# Mutating a minibinder against Protein SlyX

The target is Protein SlyX from Clostridium neonatale.

Target sequence: MAYNADILESITKLSIEFNNKLDNLYFELNSVKQSISVLNNKLSDTAASIDNTINKINNIIKDTDEFNKSNLSPQELYMLSSDLKFLVHKMQESEKYLFDLKYFNEHHK

Starting binder: MKSIKGITKEADERKQQFIEHIKGANPAAEKLAKLIEKQEKKDGKTKKSEKHLKELEEAIEANRKILKELEAL

The two are predicted to dock like this:
Amino acid sequence: MAYNADILESITKLSIEFNNKLDNLYFELNSVKQSISVLNNKLSDTAASIDNTINKINNIIKDTDEFNKSNLSPQELYMLSSDLKFLVHKMQESEKYLFDLKYFNEHHK
Amino acid sequence: MKSIKGITKEADERKQQFIEHIKGANPAAEKLAKLIEKQEKKDGKTKKSEKHLKELEEAIEANRKILKELEAL
């Protein structure tokens, strides 16, 4: 009799402690999910702004092609081309990281 | 499966990477603006050169605003 009552009391106490730990994990997970969602939206805005910058630079260069040929030194053109290449690389990395966050958000709901 | 602490750290690292990416966007735009200004000193201002400089300045300012927003997160 007494041993069975002690065992039941111990199981009940462990159940309460376990449920409290689950509740805390649930709240922490939801907080992380919301933070990631906000961040993902801001990273999307960031990628769009960088893309807009790249597009404007490319359009200006196309619009001034005769200007560039007659007024830019080979070194200046090479350095601008190098800077754009680097910016394109950064944009590709930004898009990759957005996909990684989106994948996590979709698969850990 | 990653822990919640591991996921939070990874998210912060990605935020910092995007901060560096947006900081990197303006140097190319600023360099092109400088080249256009150099041409303006040589050949004078045109409607086209003024339009291009305005577009670059607007892009630069938009990027600075987003950077401030990212840093506030």

All structures and binding outcomes here are computed predictions, not measurements.

1. The first mutant puts methionine in place of the binder's Gln17, phenylalanine in place of Ile66 and aspartate in place of Glu69. Gln17 has no stable partner, Ile66 rests on target Thr46, and Glu69 forms a salt bridge with target Lys42. The combination is predicted to be advantageous and becomes the current lead. Met17 reaches target Tyr97, Phe66 spreads over target Lys42, Asp45, Thr46 and Ser49, and Asp69 keeps the bridge. Burying more surface probably helps, though no single mutation can be credited.

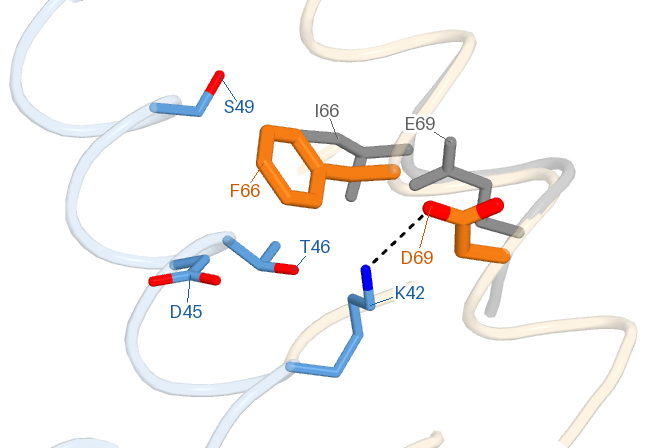
Phenylalanine in place of Ile66 and aspartate in place of Glu69, with old side chains gray, new ones orange, and target Lys42, Asp45, Thr46 and Ser49 blue. In every panel, a dashed line is a polar contact in that particular model; only those that persist from model to model count as bonds in the text.

2. Arginine goes in place of Glu55, which grazes target Lys56 and Ile60 from the binder's second helix. This is predicted to be severely damaging, and no reliable bound structure emerges. Reversing the charge may turn attraction to Lys56 into repulsion.

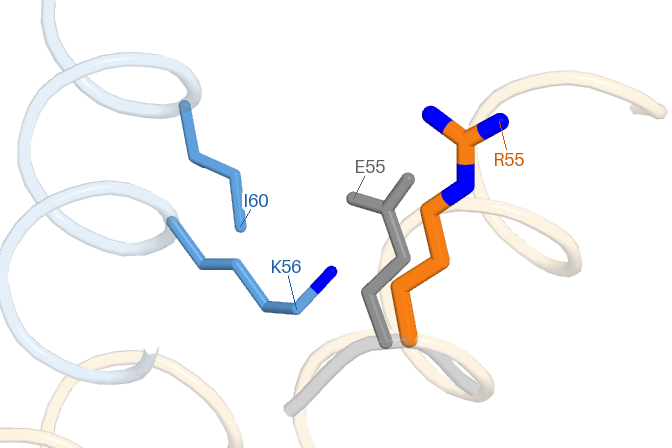
Arginine in place of Glu55, overlaid on the earlier design's pose beside target Lys56 and Ile60.

3. At the binder's tail, glutamate goes in place of Leu73, which lies against target Leu39 and Lys42. The mutation is predicted to be tolerated, leaving the current lead unchanged. Glu73 gives up Leu39 but forms a salt bridge with that lysine, while binder Lys48 loses its bridge to target Asp63. Gains and losses seem to cancel.

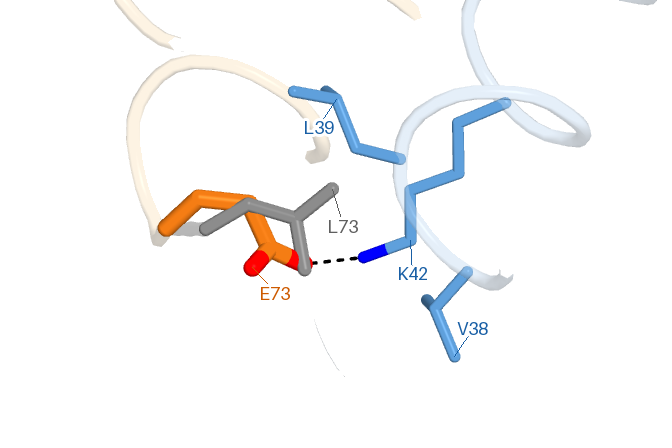
Glutamate in place of Leu73, with target Val38, Leu39 and Lys42.

4. This mutant has lysine in place of Ala25, asparagine in place of Ile36 and alanine in place of Leu73. Ala25 brushes target Ile50, Thr53, Ile57 and Leu87, Ile36 meets target Phe67, and Leu73 meets target Leu39 and Lys42. Together they are predicted to be highly damaging, with no dependable complex to inspect. Lysine may crowd a largely nonpolar space with a long, charged chain, while the other mutations remove hydrophobic surface.

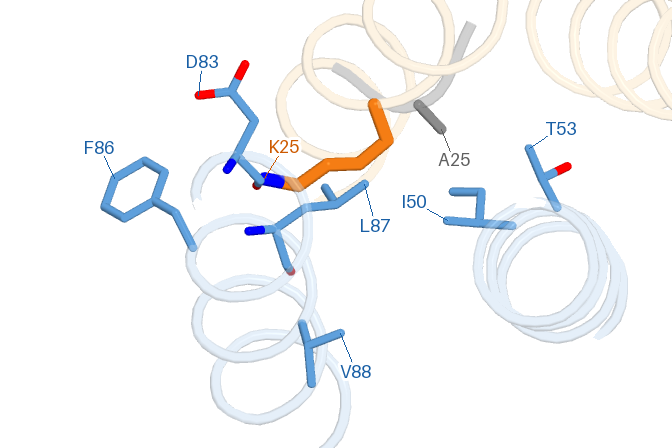
Lysine in place of Ala25, overlaid on the earlier pose near target Ile50, Thr53 and Leu87.

5. Serine goes in place of the binder's Thr46, a loop residue with no lasting hold on the target. The swap is predicted to be neutral and is not kept. Serine finds no partner either, so the missing methyl group probably matters little.

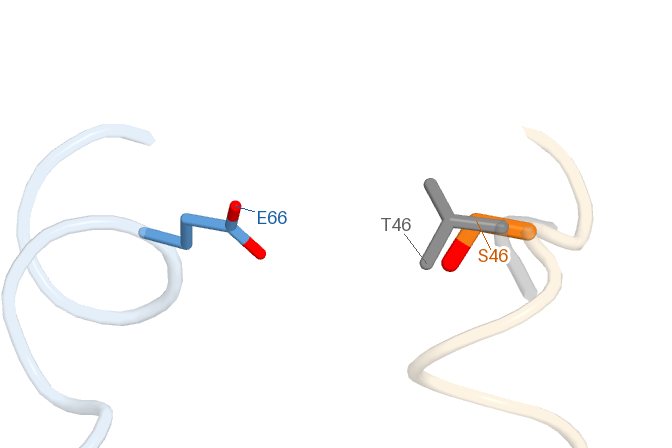
Serine in place of binder Thr46, with target Glu66.

6. Next come leucine in place of Phe18 and arginine in place of both binder Lys42 and Lys48. Phe18 touches target Leu43, Thr46, Ala47 and Ser94, binder Lys42 has no regular partner, and Lys48 meets target Glu66 and pairs with target Asp63. The set is predicted to be tolerated but is not carried forward. Leu18 loses only Ser94, Arg42 hydrogen-bonds to the backbone of target Asn71, and Arg48 keeps the salt bridge. Preserving each position's character likely softens the change.

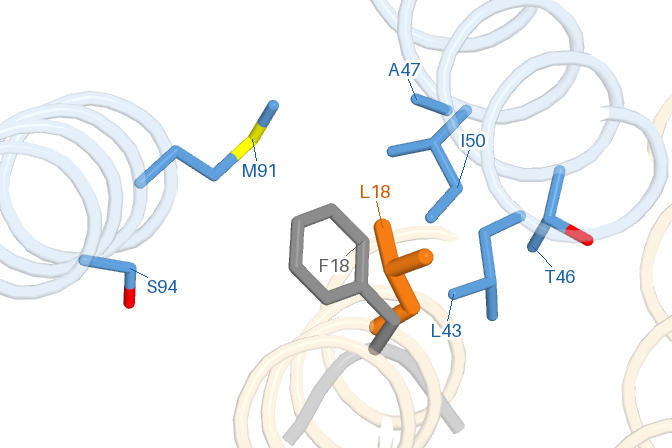
Leucine in place of Phe18, with target Leu43, Thr46, Ala47 and Ser94.

7. In the first helix, serine goes in place of Ile4, which touches target Leu29 and Val32, and methionine in place of Leu32, which touches target Ile57, Ile60 and Leu80. The pair is predicted to be tolerated, and the current lead stays. Flexible Met32 keeps the same partners while Ser4 lets go, suggesting that position 4 contributes little.

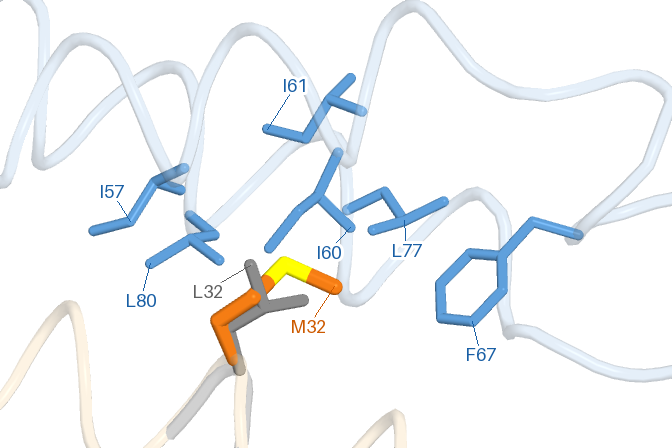
Methionine in place of Leu32, with target Ile57, Ile60 and Leu80.

8. Isoleucine returns in place of Phe66, alongside glutamate in place of Leu70. Phe66 covers target Lys42, Asp45, Thr46 and Ser49, and Leu70 leans on target Lys42 and Leu43. The effect is predicted to be severely damaging, and the binder cannot be placed with confidence. Because the starting design accommodates Ile66, a charge beside nonpolar Leu43 is the likelier cause, although neither mutation is tested alone.

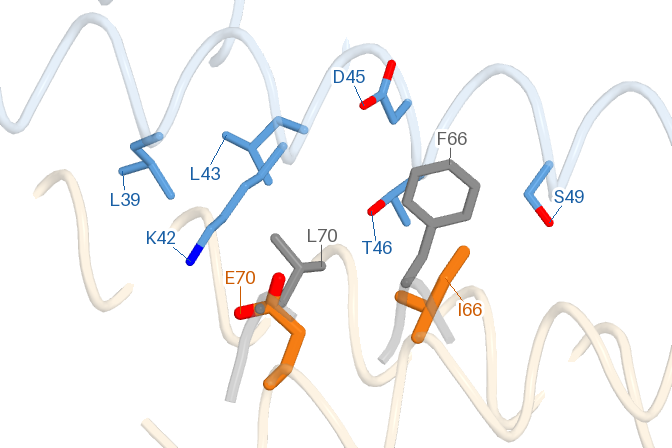
Isoleucine in place of Phe66 and glutamate in place of Leu70, with target Lys42, Leu43 and Thr46.

9. This mutant carries glutamate in place of Ile4 and methionine in place of both Ala29 and Phe66. Ile4 meets target Leu29 and Val32, Ala29 skims target Thr53 and Ile57, and Phe66 covers the patch around target Thr46. It is predicted to be very damaging, yielding no trustworthy structure. Crowding at position 29 or loss of the ring at 66 could be responsible, but the mutations cannot be separated.

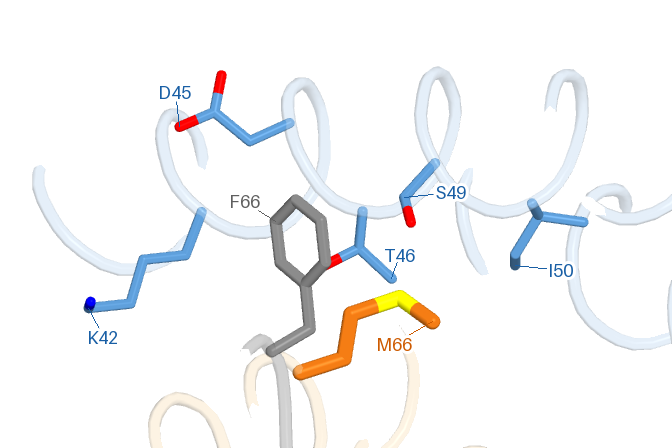
Methionine in place of Phe66, with target Lys42, Asp45, Thr46 and Ser49.

10. Leucine goes in place of Ala28, which only just reaches target Ile57, Leu80 and Leu84 from the first helix. Predicted to be advantageous, this mutant becomes the current lead. Leu28 settles against target Leu80, Asp83 and Leu84, apparently filling a mostly hydrophobic gap that alanine is too short to occupy.

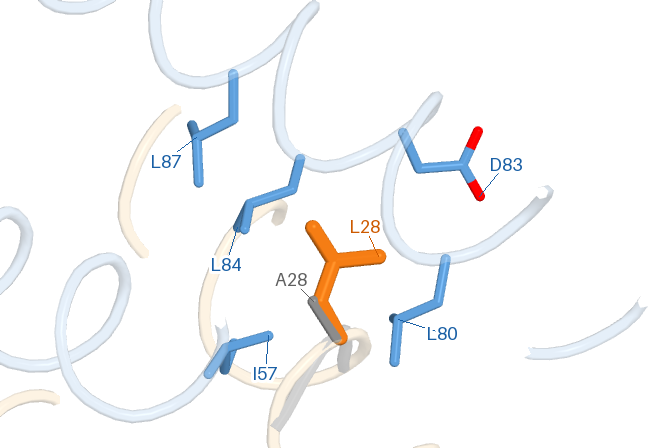
Leucine in place of Ala28, with target Leu80, Asp83 and Leu84.

11. Tyrosine goes in place of Phe18, which now sits among target Leu43, Thr46, Ala47, Met91, Ser94 and Leu98. The added hydroxyl is predicted to be tolerated, without displacing the current lead. Tyr18 retains target Leu43, Thr46 and Ala47, so its ring probably supplies enough packing despite the lost contacts.

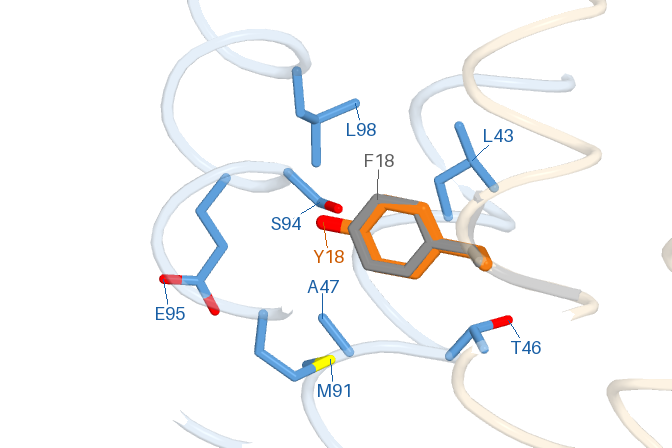
Tyrosine in place of Phe18, with target Leu43, Ala47, Met91 and Ser94.

12. Tyrosine in place of Phe18 now comes with leucine in place of Arg14. Phe18 has the partners just described, and Arg14 lies along target Tyr97 and Leu101. This pairing is predicted to be advantageous, and both mutations enter the current lead. Leu14 nestles among target Leu43, Ser94, Tyr97 and Leu98, while Tyr18 touches target Leu43, Ala47, Met91 and Ser94. Since tyrosine alone is neutral, the gain likely comes from leucine suiting this largely hydrophobic surface better than charged arginine.

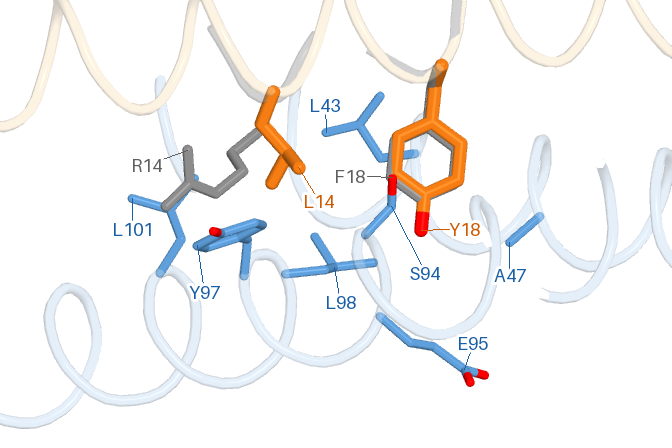
Leucine in place of Arg14 and tyrosine in place of Phe18, with target Leu43, Ser94, Tyr97 and Leu98.

13. Phenylalanine goes in place of Leu14, and arginine in place of Ala25. Leu14 contacts target Leu43, Ser94, Tyr97 and Leu98, while Ala25 lightly touches target Ile50, Thr53 and Leu87. The mutations are predicted to be strongly damaging, leaving the bound arrangement uncertain. As in mutant 4, a long cation may not fit at position 25, though the ring at 14 could contribute.

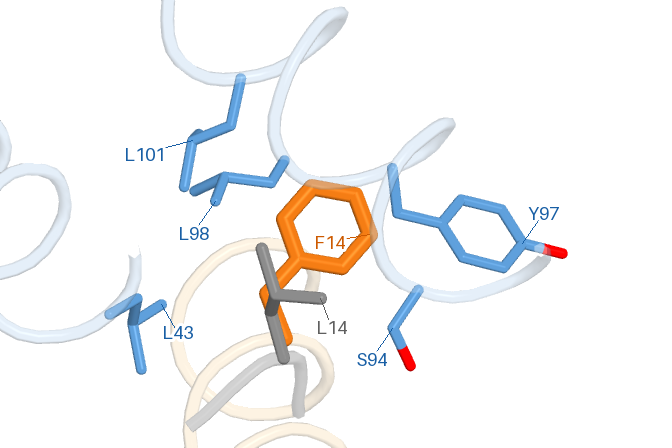
Phenylalanine in place of Leu14, overlaid on the earlier pose near target Leu43, Tyr97 and Leu98.

14. Asparagine goes in place of Ile4, beside target Leu29 and Val32, and phenylalanine in place of Tyr18, beside target Leu43, Ala47, Met91 and Ser94. The result is predicted to be neutral, so the current lead stands. Asn4 loses its contacts and Phe18 keeps tyrosine's partners. This suggests that the hydroxyl is dispensable and supports crediting Leu14 in mutant 12.

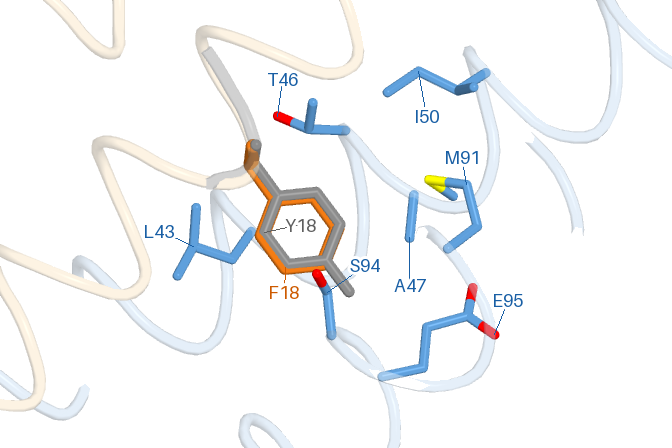
Phenylalanine in place of Tyr18, with target Leu43, Ala47, Met91 and Ser94.

15. This mutant has phenylalanine in place of Leu14 and serine in place of Tyr18, neighbours a helical turn apart that share target Leu43 and Ser94. It is predicted to be severely damaging. Phe14 keeps leucine's partners and adds target Leu101, but Ser18 hardly reaches the target. Binder His21 loses its hydrogen bond to target Ser94, and binder Glu10 approaches the like-charged target Asp100. A cavity at position 18 is a plausible cause, although Phe14 may also shift the helix.

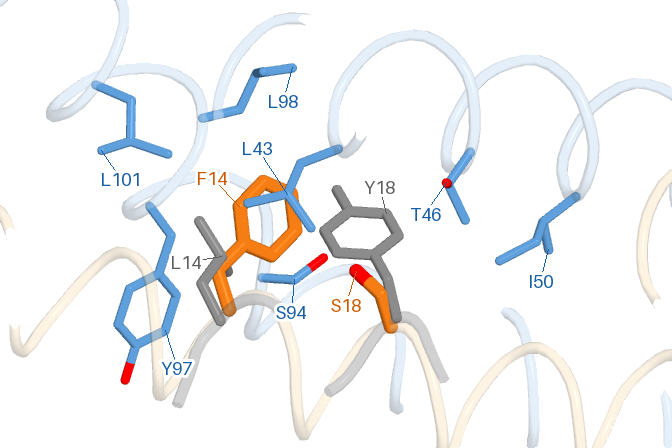
Phenylalanine in place of Leu14 and serine in place of Tyr18, with target Leu43, Ser94 and Tyr97.

16. Glutamine goes in place of Tyr18, and tyrosine in place of His52. Tyr18 touches target Leu43, Ala47, Met91 and Ser94, while His52 rests on target Ile60 and Asp63, hydrogen-bonding to the latter. The pair is predicted to be damaging. Gln18 meets target Thr46 and Ile50 and bonds to the backbone of target Leu43, but leaves Ala47, Met91 and Ser94. Tyr52 keeps Ile60 and the hydrogen bond. Lost hydrophobic bulk at 18 seems the likelier reason, though it is not isolated.

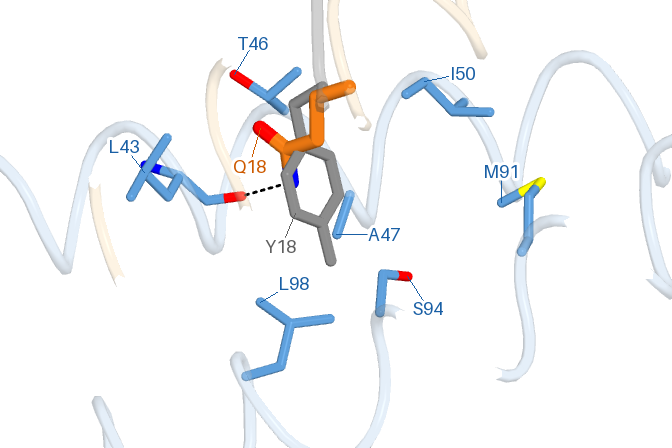
Glutamine in place of Tyr18, with target Leu43, Thr46, Ile50 and Met91.

The best design is mutant 12, predicted to be far better than the start. It carries Leu14, Met17, Tyr18, Leu28, Phe66 and Asp69.

Final binder: MKSIKGITKEADELKQMYIEHIKGANPLAEKLAKLIEKQEKKDGKTKKSEKHLKELEEAIEANRKFLKDLEAL

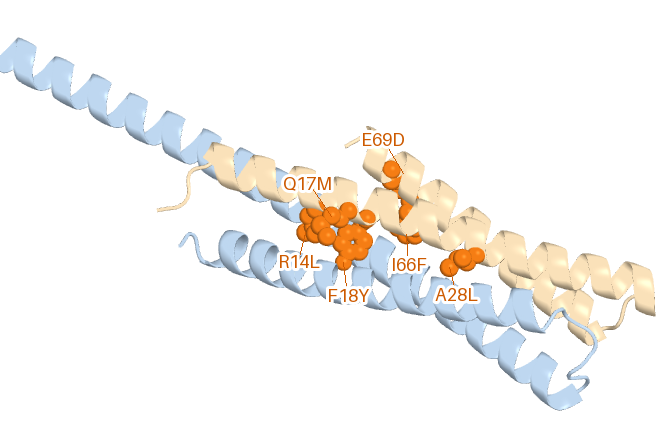
The final complex, with the target pale blue, the binder pale orange and side chains that differ from the start as orange spheres.

The predictions favor a binder that lays hydrophobic side chains along the target's helices. On the binder's first helix, that means leucine at 14 against target Leu43, Tyr97 and Leu98, leucine at 28 against target Leu80 and Leu84, and a large hydrophobic residue at 18, where tyrosine, phenylalanine and leucine all appear acceptable. Leucine or methionine suits position 32. Met17, Phe66 and Asp69 are favored as a group, with the acid paired to target Lys42. Binder His21, His52 and Asn63 supply modelled hydrogen bonds whose individual value is untested, while positions 4, 46 and 73 allow some variation.

The predictions argue against arginine at 55, near target Lys56. Less certainly, since these come in combinations, they also disfavor long cations at 25, extra bulk at 14 or 29, serine or glutamine at 18, and glutamate at 70.